Minibinder mutations against a Bacillales stress-response A/B barrel protein

A lone cysteine sits on a helix of the target, a stress-response A/B barrel domain-containing protein from Bacillales, with glutamates, lysines and hydrophobic side chains around it. The binder facing this site is a 79-residue minibinder. All structures and binding outcomes here are computed, not measured.

Target sequence: MKPTEATRHMRYEHMVFFKWKQNITRENESELVKELLCFKELIPGILDISAGHNITEEIDKIQGYTLGLRITFENQQALKGYAVHPVHQSFKEKIKGKYDNVLVMDYPIQN

Starting binder: DDENMSPEERERKQKRILNAISFLAEQAKKIGDEELTKAFEELGKEVEEKPGELKRSTRKLRRLYARLMKNGFLNLLFN

Predicted complex (target, then binder):
Amino acid sequence: MKPTEATRHMRYEHMVFFKWKQNITRENESELVKELLCFKELIPGILDISAGHNITEEIDKIQGYTLGLRITFENQQALKGYAVHPVHQSFKEKIKGKYDNVLVMDYPIQN
Amino acid sequence: DDENMSPEERERKQKRILNAISFLAEQAKKIGDEELTKAFEELGKEVEEKPGELKRSTRKLRRLYARLMKNGFLNLLFN
């Protein structure tokens, strides 16, 4: 199904929060952040990317999620391309079995 | 590279490419692939010396990344 004219250029946020198994160290997470930040140069259609450690003082709301990723995609086609891109798939394979849960949000940026 | 890119945009992209190269060169070094490590380092020098060729440099970066994945990069991150 083709996107409408209005949605062809709509930007999308892709947000991912990681709940790692206990054997994953802060140093492991720092390396993951560096790898995730490479995505902007390796995967087409990324307008902006950020990743980092969860530093909230709202400790009771962390619920084990210690690493966050945010990617702004230029349009829906870029988001769909990311889902199957070899760079992203390689990252998914690396972390397979290393997390207890991953939360994902994809939403169109409304203004 | 992109003739319409502003100087500020070019500088930001150059920095991101160099950061990616630096990280990936370290990964290549960790797996003991000296040829690939040198290839990333040479690309880094090219990016620093020829900032007008960032599109070509990005293509080279992606090819070197593919070689790194093939050579066992998947096993490094959690050692």

At the start, the binder's first helix lies along target K34, E35, C38, K40 and E41. Its third helix covers target L42, V87, S90 and K94, and its tail reaches target I24 and K98. Each design is made from, and compared with, the best so far, called the incumbent.

The first design changes F to H at position 23, Y to F at position 65 and L to P at position 74. Its predicted binding outcome against the starting binder is a large loss. Binder F23 had rested on target K34, E35 and C38, Y65 on target L42 and V87, and L74 on target S90. No reliable pose emerges. A more polar ring or a helix-breaking proline could be responsible, as could the missing hydroxyl.

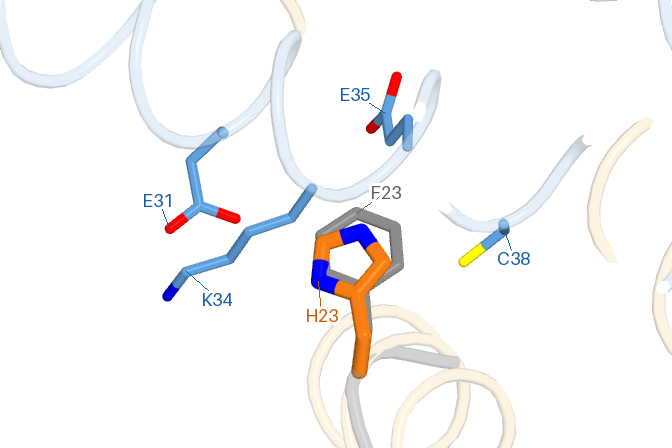
F to H at position 23 beside target E31, K34, E35 and C38, with the old side chain gray, the new one orange and target residues blue. These views use one predicted model apiece and draw its polar contacts as dashes; the text follows the consensus of the predictions, so the two can differ.

After Q to R at position 27, the binder is predicted to hold the target far more loosely than the incumbent does. This first-helix glutamine only grazes target E31. Arginine looks like a natural partner for that acid, but the mutant has no dependable placement, so contacts cannot explain the loss.

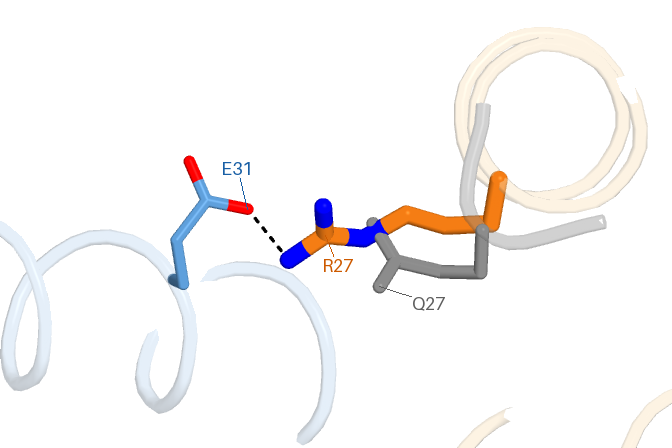
Q to R at position 27, near target E31.

With F to E at position 73 and F to D at position 78, computed affinity is diminished. Binder F73 had leaned on target E35 and K94, and F78, in the tail, on target I24 and K98. The new pose is uncertain. Acids may be poor substitutes for rings that cover isoleucine and the hydrocarbon stems of lysines.

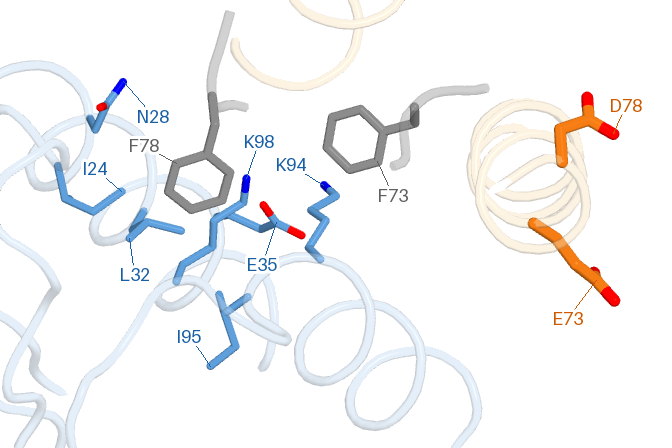
F to E at position 73 and F to D at position 78, laid onto the earlier pose, with target I24, E35, K94 and K98.

A design with K to E at position 13, R to G at position 16 and F to M at position 23 trails the incumbent badly in predicted binding. Binder K13 and R16 had both formed salt bridges with target E41. Removing those charges, loosening the helix with glycine and losing the ring over target C38 may all contribute, though no trustworthy pose is available to check.

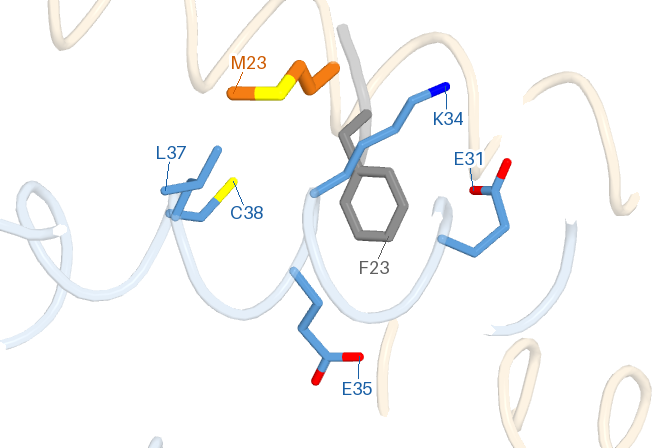
F to M at position 23, with target K34, E35 and C38.

Think of I to Y at position 17 as a predicted upgrade to binding. Both side chains lie against target E41 from the first helix. The ring may cover it more broadly, but the contacts do not explain the gain: binder K13 loses its salt bridge to that glutamate, and binder R62 its hydrogen bond to the glutamate's backbone. This design becomes the incumbent.

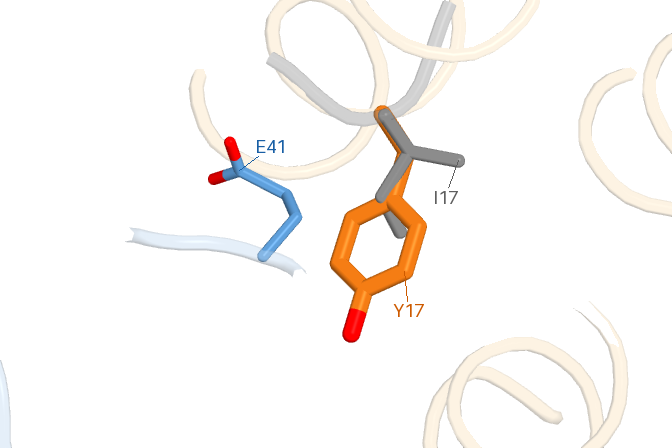
I to Y at position 17, beside target E41.

For F to D at position 23, M to N at position 69 and F to W at position 78, the computed outcome is a large loss. Binder F23 had touched target K34 and E35, M69 target S90, and F78 target I24, N28 and K98. The mutant cannot be placed with confidence. Repulsion between aspartate and target E35 is one possible cause.

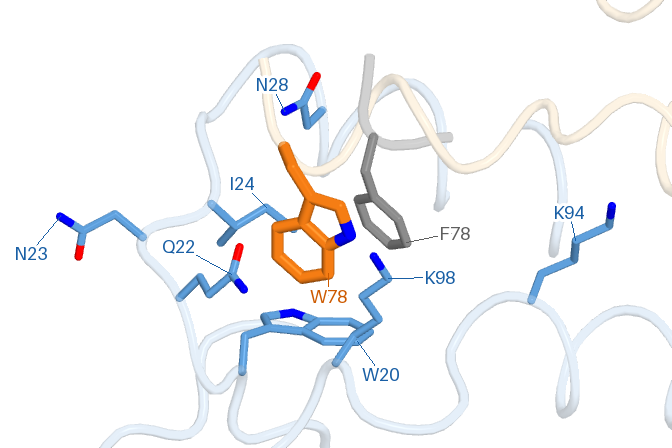
F to W at position 78, with target I24, N28 and K98.

After Q to R at position 27 and N to Q at position 79, the modelled grip is much looser than the incumbent's. Binder N79 had no lasting target contact, and the new pose is unresolved. The arginine near target E31 is the likelier cause, given its earlier effect alone.

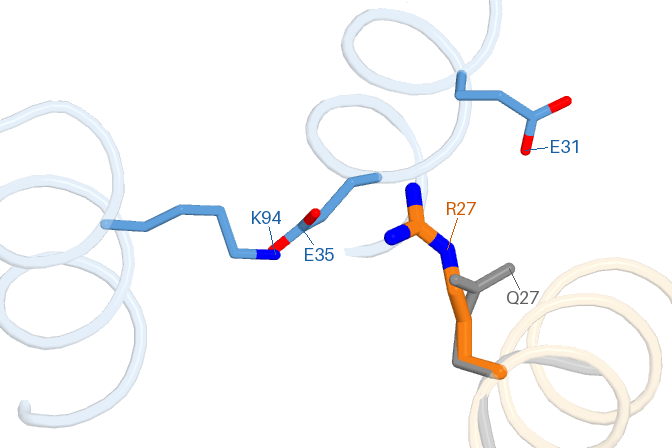
Q to R at position 27, with target E31, E35 and K94.

With T to N at position 58, predicted affinity is sharply diminished. The threonine only brushes target E41 and the mutant has no settled pose, so contacts say little. Asparagine may suit the binder's third helix poorly.

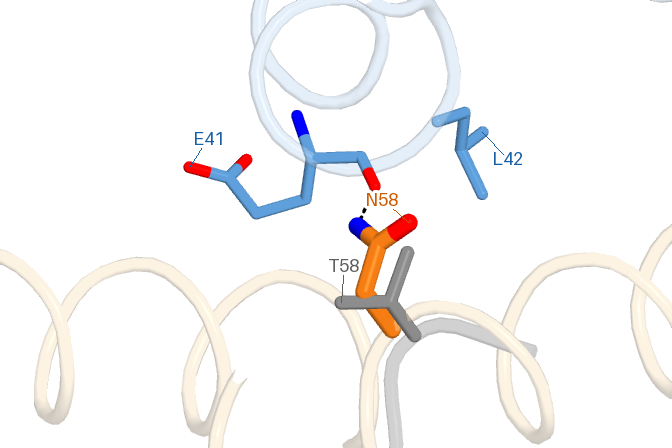
T to N at position 58, near target E41 and L42.

A design with A to V at position 20, E to Q at position 53 and N to Q at position 79 surpasses the incumbent in predicted binding. Alanine had met only target C38, whereas valine also reaches target E41. The pose shifts, bringing binder L24 onto target C38 and binder R62 onto target H85 and V87, while binder R16, Y17 and F73 lose packing against target K40, E41 and E35, respectively. Neither glutamine holds a contact, so valine's extra hydrophobic bulk is a plausible but unisolated cause. All three mutations carry forward.

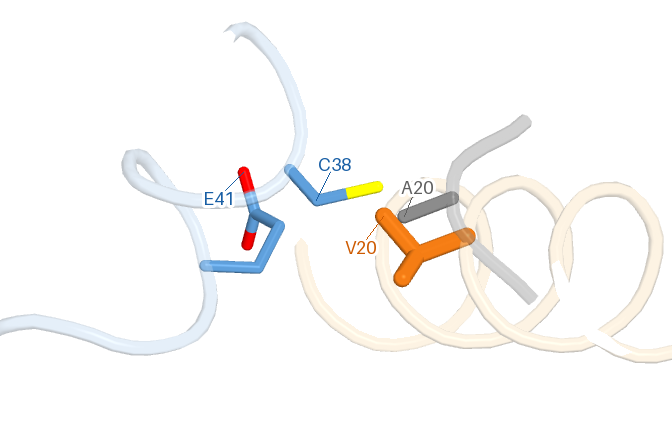
A to V at position 20, against target C38 and E41.

Think of R to K at position 56 with L to A at position 74 as a steep predicted downgrade. Position 56 makes no steady contact either way, while alanine settles against target K94, which leucine had only skimmed. The pose moves and gains some contacts, but binder F23 leaves target E35, L24 leaves target C38, and K30 loses a salt bridge with target E31. These first-helix losses may outweigh the gains.

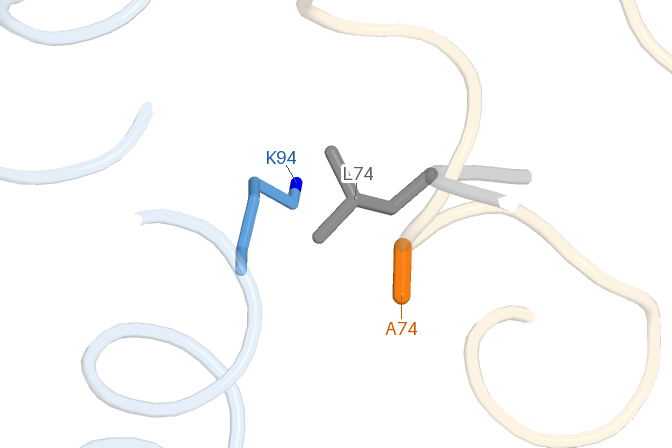
L to A at position 74 beside target K94, with the old binder laid onto the new pose.

For M to I at position 69, F to Y at position 73 and N to P at position 75, the expected binding outcome is a heavy loss. In the incumbent, M69 reaches target E35, S90, F91 and K94, the last of which also meets binder F73. No convincing pose remains. Branched isoleucine may lack methionine's reach, and proline may distort the helix even though binder N75 had no steady contact.

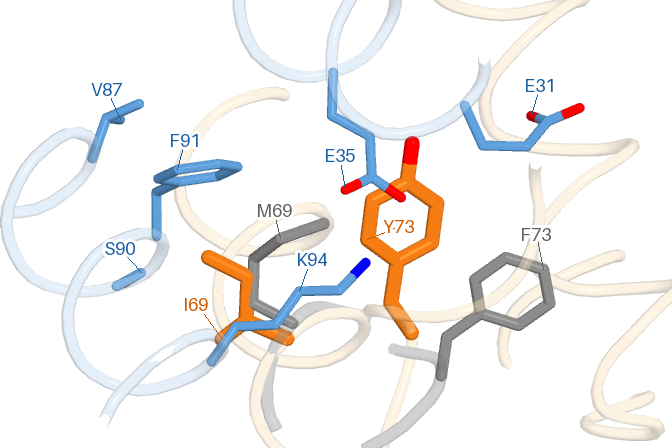
M to I at position 69 and F to Y at position 73, laid onto the earlier pose, with target E35, S90, F91 and K94.

After V to L at position 20, F to Y at position 23 and M to E at position 69, the binder is predicted to hold on far more loosely. Its placement is unreliable. The larger side chains may crowd target C38, and glutamate would put a charge where methionine had met target F91 and E35.

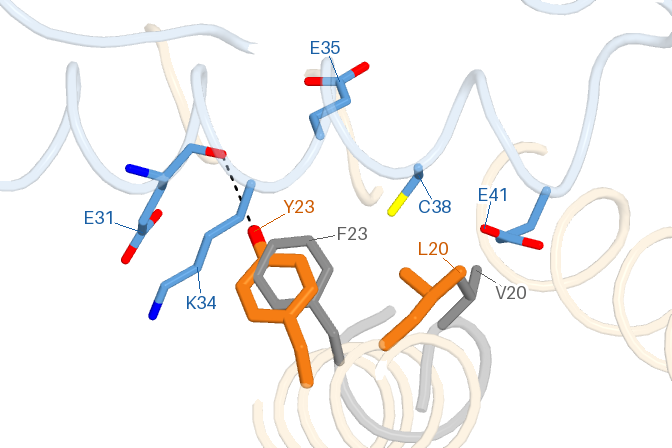
V to L at position 20 and F to Y at position 23, with target K34, E35, C38 and E41.

With R to I at position 62, Y to H at position 65 and N to I at position 75, modelled affinity is diminished. Binder R62 and Y65 had hydrogen-bonded to the backbone of target L42 and E35, respectively, and both bonds disappear. Binder I62 keeps only target V87, H65 keeps target L42 and V87 but misses C38 and F39, and I75 has no steady partner. Binder L24 also leaves target C38. Shorter reach at 62 and 65 probably matters.

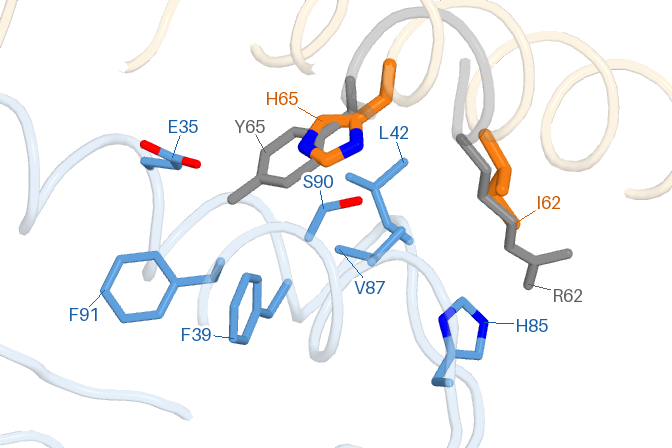
R to I at position 62 and Y to H at position 65, with target E35, F39, L42, H85 and V87.

A design with A to I at position 66 and R to Q at position 67 far surpasses the incumbent in computed binding. Alanine had scarcely reached target S90, whereas isoleucine fits against target P86, V87 and S90, although binder R62 gives up target H85. Position 67 has no steady contact before or after, so the likelier explanation is hydrophobic bulk filling spare room under the third helix. Both mutations are kept.

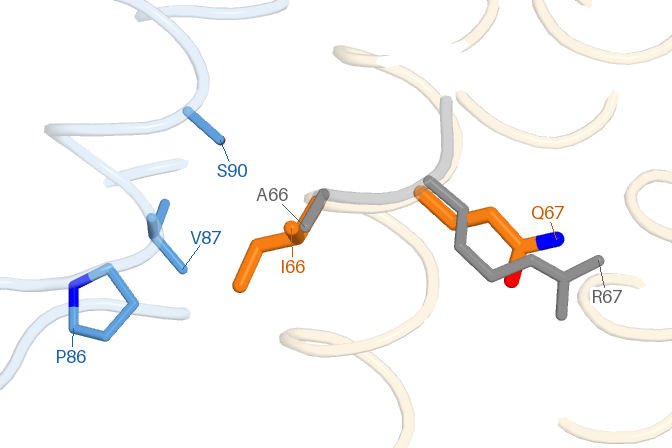
A to I at position 66 and R to Q at position 67, with target P86, V87 and S90.

On this incumbent, think of Q to R at position 27 as a large predicted downgrade. Glutamine had rested on target E31, and arginine adds a salt bridge and a hydrogen bond to its backbone. However, binder K30 loses its own bridge to that glutamate, and binder M69 leaves target F91. The longer, charged side chain may disturb how the binder sits, which would also fit its earlier results.

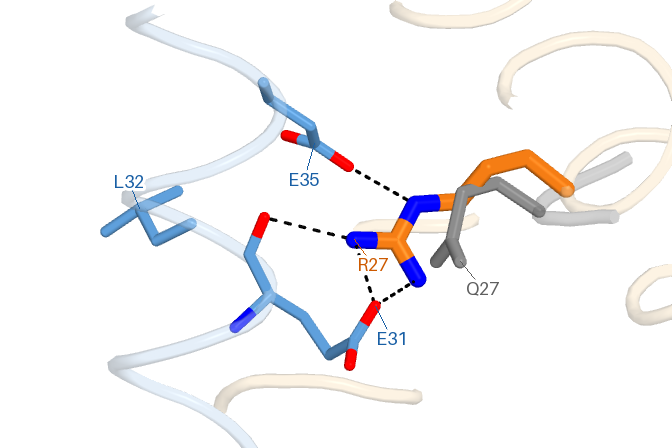
Q to R at position 27, with target E31, L32 and E35.

For Q to R at position 27, L to A at position 68 and F to Y at position 73, the predicted outcome is a large loss. Arginine pairs with target E31 and E35, but tyrosine loses phenylalanine's contact with target K94, and position 68 has no steady partner either way. The pose shifts, parting binder L24, K30 and R62 from target C38, E31 and V87, respectively. The new salt bridges apparently do not compensate.

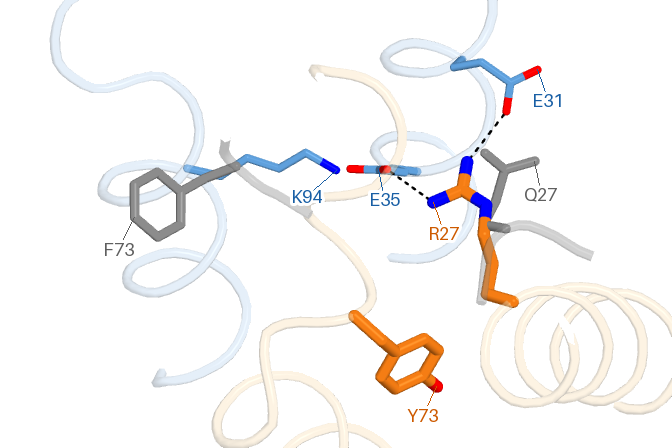
Q to R at position 27 and F to Y at position 73, with target E31, E35 and K94.

The best design carries Y17, V20, Q53, I66, Q67 and Q79. It is predicted to bind far better than the start, with a confidently modelled interface.

Final binder: DDENMSPEERERKQKRYLNVISFLAEQAKKIGDEELTKAFEELGKEVEEKPGQLKRSTRKLRRLYIQLMKNGFLNLLFQ

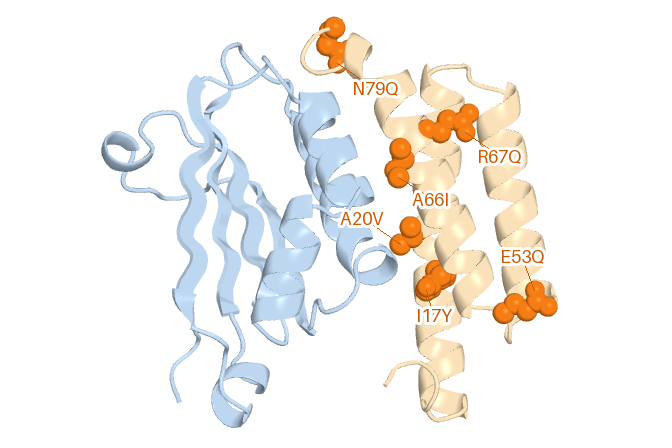
The final complex, with the target pale blue, the binder pale orange and side chains that differ from the start as orange spheres.

On the binder's first helix, the predictions favor hydrophobic V20, F23 and L24 around target C38, with aromatic Y17 and positive R16 at target E41. Neutral Q27 rests on target E31, while binder K30 pairs with target E27 and E31. On the third helix, they favor long hydrogen-bond donors, R62 and Y65, that reach the target backbone, a branched hydrophobe at 66 against target P86, V87 and S90, and flexible M69 toward target F91. Binder L61, F73 and L77 add nonpolar cover.

The predictions argue against arginine at 27, even when it forms salt bridges, and against asparagine at 58. Less directly, since the evidence comes from combined mutations, they disfavor proline or glycine in the helices, shorter side chains at 62 and 65, and acids in place of the hydrophobic residues at 23, 69, 73 and 78.